Interviewer: The target is an Apple domain-containing protein from Capitella teleta, possibly just one domain of it. The site combines a strand, whose backbone needs hydrogen-bond partners, with a partly greasy helix and a long loop. How does a 92-residue minibinder satisfy both polar and nonpolar groups?

The target sequence is: MFRFAFLLSLVVKIGAMRLQTAQSFSQFQLDSPVLSESLLSSKIECVVRCTQTDNCAAVDVTQKSSSVLCKLRDKIQASTPVLLVTNPSTQQFILGKHTWKFISHADTCIRDLNDIVLYGISLDECKAACENERTFFCRTVEWKPATSNNPIQNCHLSRDWKDSVPADAWRNPCHITGFDLYERVYVN

The starting binder is: MKIADIEYTPEQIDLLLQLLELAEENPDDIAILTIDDDDDDDDTPDEIFFAIDDDDNSFYVYFMKGGEIIYPEYELSYEEILKLLEEYEENQ

Modelled complex:
């Protein structure tokens, strides 16, 4: 059944629309409190249910034989544990980039605890690489301007933050000139 | 321009292109179009979900109101969308 004409007419009548994604993660999950648990027919129904549920920031989807188990998850916070997913039938969808923002720490870095290093990219590209990292939950980036013709490592992604490292690893001032640290924090 | 005998405005085509780009960029993700400030007419969706199928490059479209599907789900192949967009550009 084709409903596309109805969709496009409604779009014109409504006027205001917003595009977003529910990002899929299969190697880790953020362990915020469970709001509800149900069996539904598909992963899309799980994501829909989360979008219609107050305070739902994420949904865990576990494939069963003819259905999916949906766990709706409450707001994600800085203290939210990160769990390794060992069940290949499980994935987590996290709604909206707007639940996180970067705060800056001038002249700050974490000594020797980089998960990924990137070369010659802008700050916005460095932040986007962290936001789109799917193999670990990226918590911080370190970045400095690329001012040389030589390739330099100017963007570092890390799963770590101040409270996850030994005190002597958190460097302010940074031991390498020019780096600032940007930390992902949950915003409402 | 017409897609499946449906007339579209340039703004609507631009949104469709953005949704295609999102889905192609991250095929495991679900692209979501949220419709704000709509009246509460029962026939007017408040969310539209696009997901791409890994196996056949097609979009699954769900029209939702208050967490309920209000129309049968719709499948539109990626190839059909690209073909219609090519026809749109040729007729400009």
């Amino acid at each position: 059944m084709f409903r596309f004409a109805f969709l496009l007419s409604l779009v014109v009548k409504i006027g205001a629309m917003r595009l977003q994604t529910a990002q899929s993660f299969s190697q880790f999950q953020l362990d915020s409190p469970v709001l509800s648990e149900s069996l539904l027919s598909s992963k899309i129904e799980c994501v829909v249910r989360c979008t219609q549920t107050d305070n739902c920031a994420a949904v865990d989807v576990t494939q069963k034989s003819s259905s999916v188990l949906c766990k709706l998850r409450d707001k994600i916070q800085a203290s939210t544990p990160v769990l390794l997913v060992t069940n290949p039938s499980t994935q987590q969808f996290i709604l909206g980039k707007h639940t996180w923002k970067f705060i800056s720490h001038a002249d700050t870095c974490i000594r020797d605890l980089n998960d990924i290093v990137l070369y010659g990219i802008s700050l916005d590209e460095c932040k986007a690489a962290c936001e789109n990292e799917r193999t670990f939950f990226c918590r911080t980036v370190e970045w400095k301007p690329a001012t040389s013709n030589n390739p330099i490592q100017n963007c570092h992604l890390s799963r770590d933050w101040k409270d996850s490292v030994p005190a002597d690893a958190w460097r302010n001032p940074c031991h390498i000139t020019g780096f600032d640290l940007y930390e992902r924090v949950y915003v409402n | 321009m017409k897609i499946a005998d449906i007339e579209y405005t340039p703004e609507q085509i631009d949104l469709l292109l953005q949704l295609l780009e999102l889905a192609e960029e991250n095929p495991d993700d679900i692209a979501i179009l949220t419709i704000d400030d709509d009246d509460d007419d029962d026939d007017t969706p408040d969310e539209i979900f696009f997901a791409i199928d890994d196996d056949d490059n097609s979009f699954y479209v769900y029209f939702m109101k208050g967490g309920e599907i209000i129309y049968p789900e719709y499948e539109l192949s990626y190839e059909e969308i690209l073909k219609l967009l090519e026809e749109y550009e040729e007729n400009q």

Designer: Its first strand pairs with target residues R18 to A22, its sheet covers target I44, V47 and V48, and its first helix lies against the target strand. All structures and binding effects here are computed, not measured.

Interviewer: The starting design is the current lead. What do I6->L and N26->L, both in binder loops, do?

Designer: They are predicted to diminish binding greatly. Binder I6 rests on target F4 and A5, and binder N26 hydrogen-bonds to target R134. Leucine cannot make that side-chain bond, but the variant has no reliable placement, so the cause is uncertain.

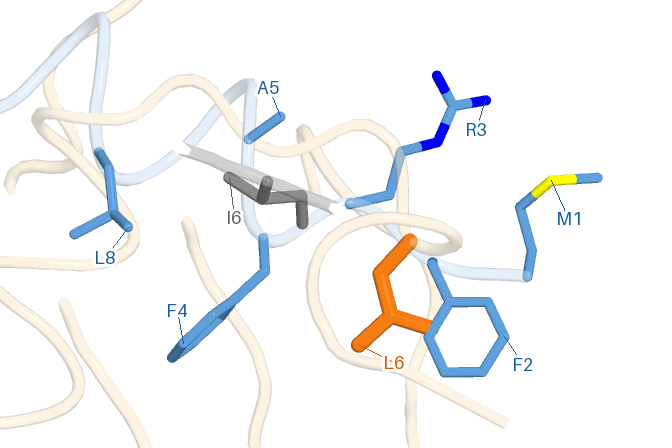
I6->L on the earlier pose near target F4, A5 and L8, with the old side chain gray, the new one orange and target residues blue. Here and below, any dashes link polar atoms that lie close in one sampled model; some don't hold up in repeat predictions, and the text doesn't count them.

Interviewer: And T34->Y with I48->L, in the first and second strands?

Designer: Predicted binding hardly changes. Binder Y34 keeps threonine's backbone bond and packing with target R18, consistent with pairing that depends on the main chain. The pose moves, position 48 leaves target L7, and binder D36 loses its salt bridge to R18. The lead stays.

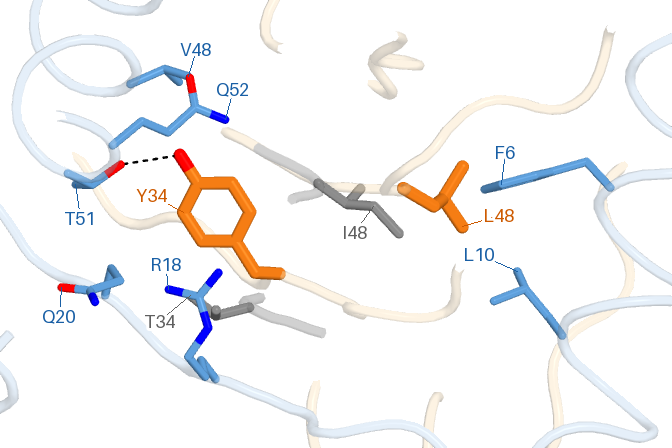
T34->Y and I48->L with target residues including L10, R18 and Q20.

Interviewer: What about I48->V with the loop substitution Y71->G?

Designer: Binding is predicted to stay about level, so neither is kept. The smaller valine trades target L7 for V11, while glycine gives up tyrosine's contact with target R3. Binder Y74 picks up R3, which may compensate.

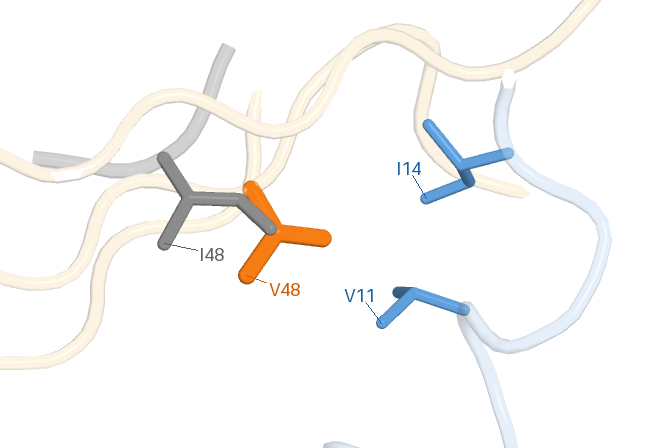
I48->V near target V11 and I14, with the old binder laid onto the new pose.

Interviewer: How does P45->E, in a loop, fare with A51->N in the second strand?

Designer: The pair is predicted to diminish binding and is dropped. Binder P45 lies against target L10 and binder A51 against target I44, and both contacts vanish. The binder shifts, also separating its F49 from target V48 and its E47 from target Q52. Polar groups probably suit these greasy surfaces poorly, though either substitution could be responsible.

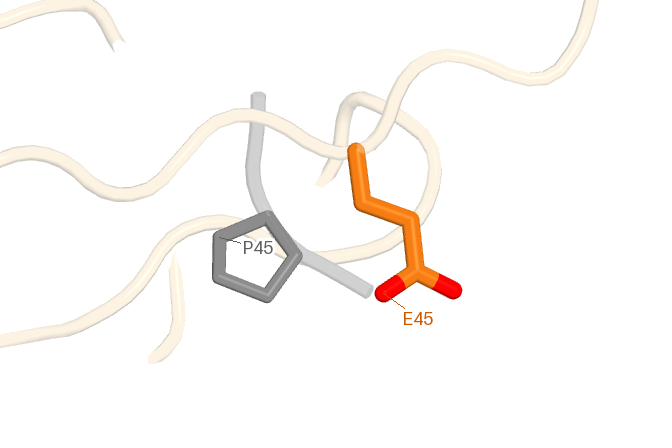
P45->E, with the old binder laid onto the new pose and no target residue close enough to draw.

Interviewer: Take two loop substitutions, E7->R and Y74->F.

Designer: They leave predicted binding much the same. Binder position 7 has no lasting contact with either charge, and position 74 loses only a glancing touch on target F4. The pose adjusts, adding a hydrogen bond from binder D29 to target T21, but the lead stands.

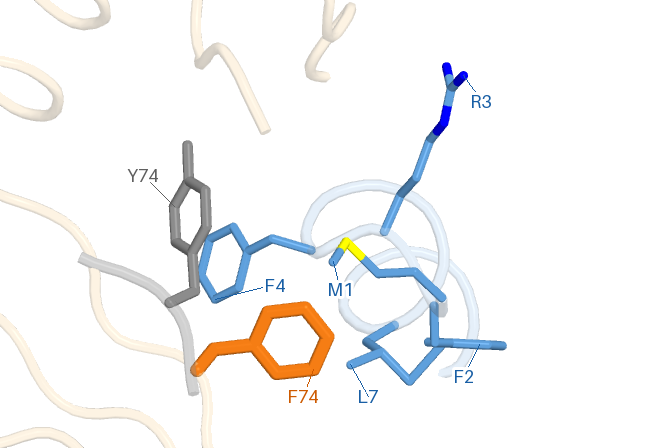
Y74->F near target R3, F4 and L7.

Interviewer: What happens with D36->K, just past the first strand, and I48->F?

Designer: No clear change in binding is predicted, and neither carries forward. Lysine forfeits aspartate's salt bridge to target R18, but keeps the backbone bond to target A16 and adds one to G15. Binder F48 meets target L10 instead of L7. The salt bridge seems dispensable in this combination.

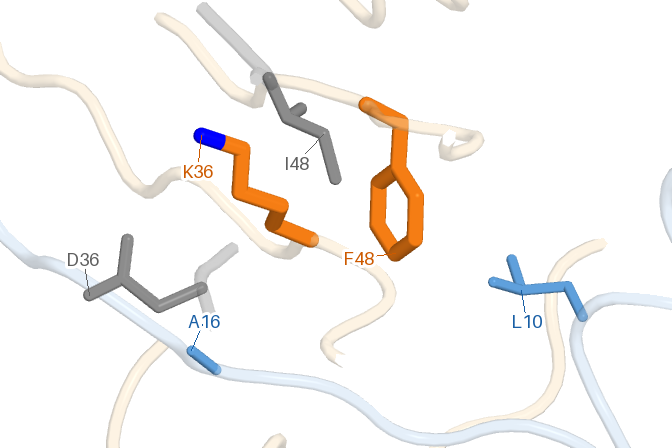
D36->K and I48->F near target A16 and L10, with the old binder laid onto the new pose.

Interviewer: And I32->L with F63->M, in the first and third strands?

Designer: Predicted binding holds steady, as does the lead. Binder L32 retains the backbone bond to target Q20 without isoleucine's packing there. Binder M63 still touches target L7, but not R3 as phenylalanine does. Those lost contacts appear to matter little.

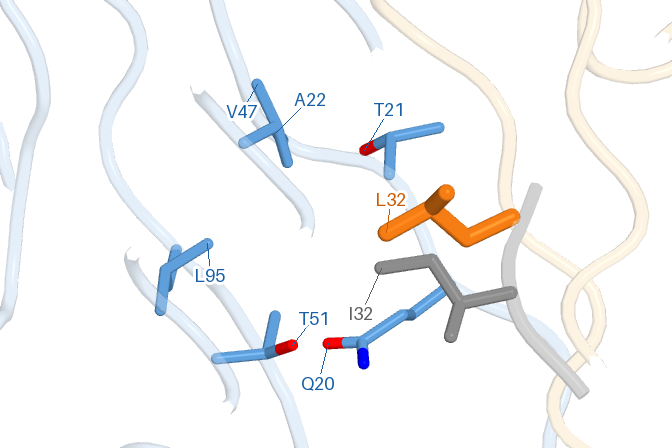
I32->L near target Q20, A22, V47 and T51.

Interviewer: How about L33->F in the first strand, with P45->V?

Designer: This variant is predicted to bind about as well as the current lead, which remains. Binder position 33 switches from target L19 to M17, and valine takes over proline's contact with target L10. Both exchanges preserve nonpolar packing, which may explain the tolerance.

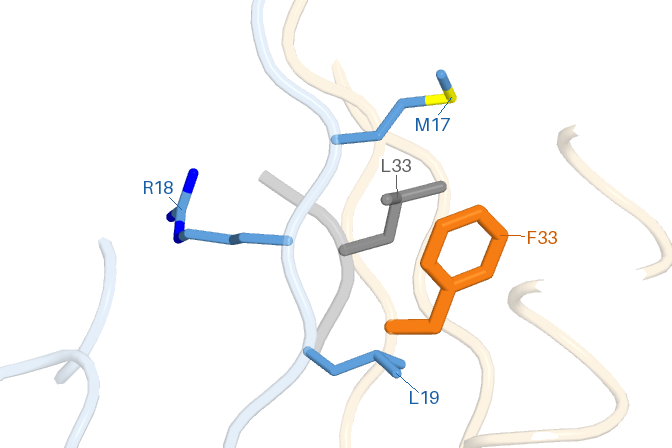
L33->F beside target M17, R18 and L19.

Interviewer: What if I48->F comes with Y71->L?

Designer: Predicted binding is essentially unchanged, so both are set aside. The binder repositions, and these residues lose target L7 and R3 respectively. New packing, of binder Q12 on target M17 and binder I32 on target V48, may offset that.

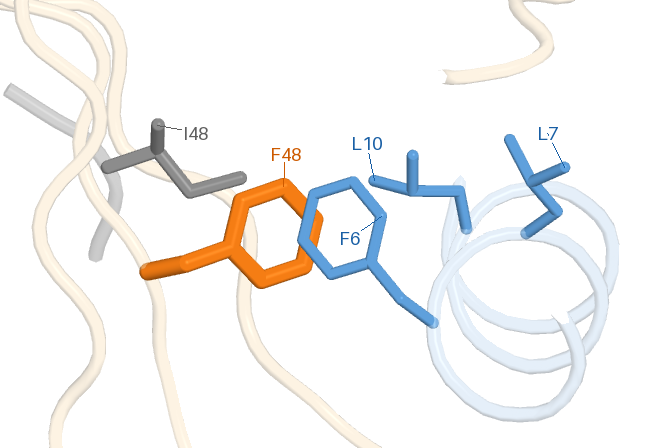
I48->F near target F6, L7 and L10.

Interviewer: What do L19->A and L22->Q do in the binder's first helix?

Designer: Together they are predicted to boost binding greatly, and this variant becomes the current lead. Binder L19 originally presses on the target's own L19, which alanine only grazes. Binder position 22 goes from packing against target T21 to hydrogen-bonding with it and lying on target L19. The pose shifts, bringing binder Q12 onto target M17 but breaking the salt bridge between binder D29 and target R134. Less bulk may let the helix settle better, although neither substitution is isolated.

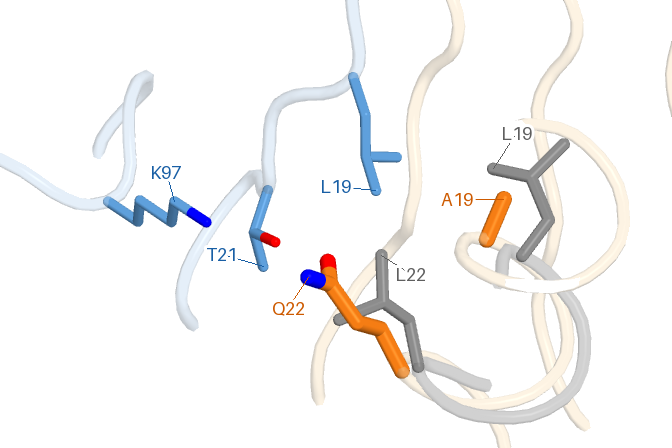
L22->Q and L19->A near target L19, T21 and K97.

Interviewer: From that lead, what about D36->E with I52->F in the second strand?

Designer: These are predicted to boost binding further, and both join the current lead. Glutamate keeps the backbone bond to target A16 and the salt bridge to R18, and its longer chain now packs against that arginine. Binder position 52 has no stable target contact before or after, so any effect is presumably indirect. Binder D29 also regains target R134, and binder F49 gains target I44. The credit cannot be divided.

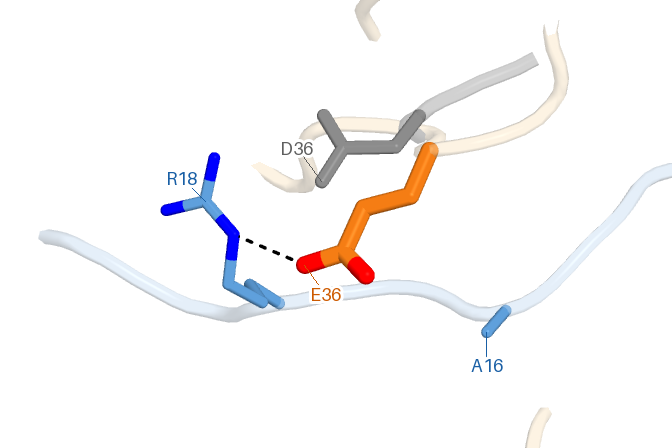
D36->E near target A16 and R18, with the old binder laid onto the new pose.

Interviewer: And E7->N with Q22->E?

Designer: The prediction is little change in binding, so the lead holds. Binder position 7, which now lies on target V11, keeps that contact but loses a backbone bond to V12. Binder E22 still accepts a hydrogen bond from target T21, though it leaves target L19.

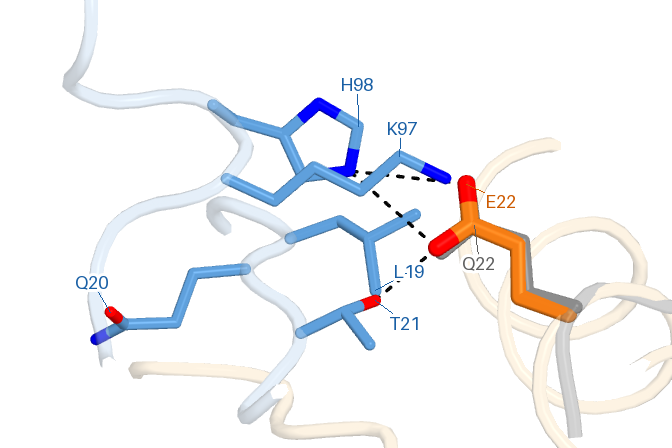
Q22->E near target L19, T21 and K97.

Interviewer: What about Q22->V with the loop substitution P72->L?

Designer: They are predicted neither to boost nor to diminish binding appreciably, and are not kept. Valine touches target T21 but loses glutamine's hydrogen bond and its contact with target L19. Binder position 72 makes no lasting contact either way. I infer that the hydrogen bond alone does not explain the earlier large gain.

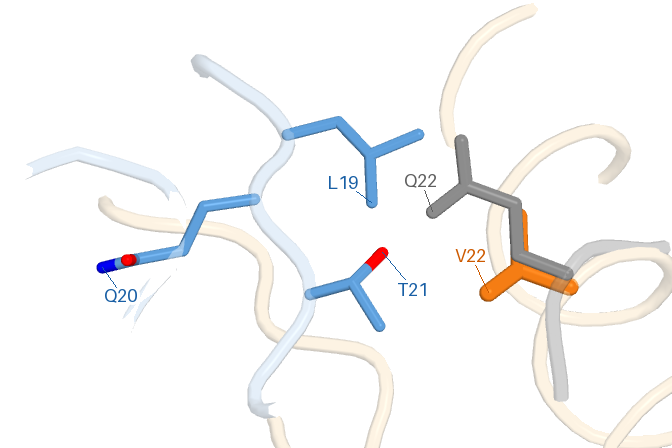
Q22->V beside target L19, Q20 and T21.

Interviewer: How do D28->R and D29->M fare, just before the first strand?

Designer: They are predicted to diminish binding sharply and are dropped. Binder D29 touches target T21 and Q23, hydrogen-bonds to the S24 backbone and forms a salt bridge with R134. Methionine keeps only T21. Binder R28 bonds to target S24, which D28 merely brushes, but the pose shifts, and binder Q22 loses its contacts while binder I30 leaves target I44. Replacing two acids and adding a positive charge near target R134 is plausibly unfavorable.

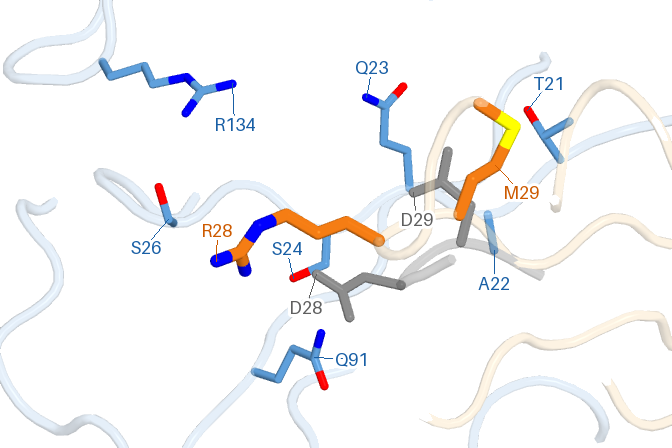
D29->M and D28->R near target T21, Q23, S24 and R134.

Interviewer: And D29->T with P72->D?

Designer: That variant is predicted to diminish binding, so the lead stays. Threonine also retains only target T21, while position 72 remains without a steady partner. Binder D28 gains a backbone bond to target S24, but binder Q22 loses its contacts and binder F49 leaves target I44. Both replacements of D29 suggest that its network helps seat the binder, though neither comes alone.

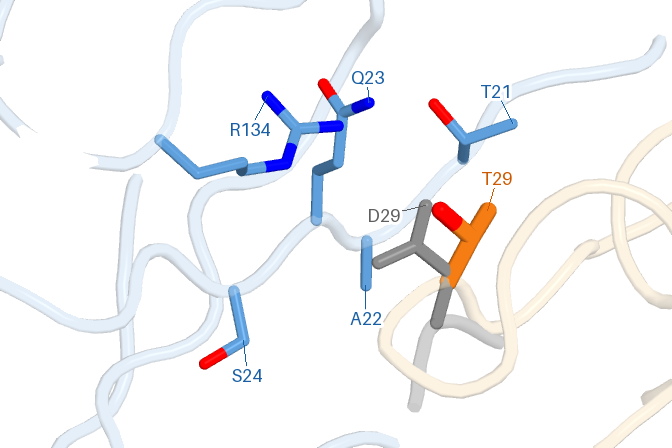
D29->T near target T21, Q23, S24 and R134.

Interviewer: Which design is best overall?

Designer: The one carrying L19->A, L22->Q, D36->E and I52->F. Its modelled interface is confident, and it is predicted to bind far better than the start.

Its sequence is: MKIADIEYTPEQIDLLLQALEQAEENPDDIAILTIEDDDDDDDTPDEIFFAFDDDDNSFYVYFMKGGEIIYPEYELSYEEILKLLEEYEENQ

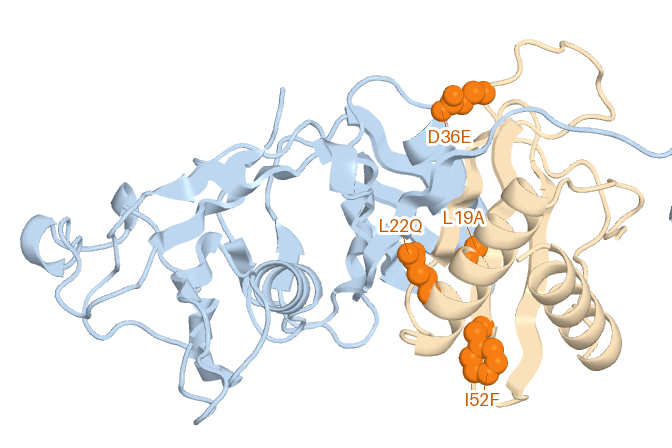
The final complex, with the target pale blue, the binder pale orange and side chains that differ from the start as orange spheres.

Interviewer: What does this target want from a binder?

Designer: The predictions favor backbone pairing from binder positions 30, 32, 34 and 36 to target A22, Q20, R18 and A16. They favor aspartate at binder 29, facing target S24 and R134, and glutamate at 36 along target R18, though that charge looks less critical. Nonpolar binder residues cover the rest: I30, F49, Y62 and M64 on the target helix, and L15, L33 and I35 around target M17.

In the binder helix, they favor alanine at 19 paired with glutamine at 22, where glutamate or valine also serves. Position 48 tolerates several hydrophobic shapes. The changes to avoid are replacing D29, making 45 and 51 polar together, and putting leucine at both 6 and 26.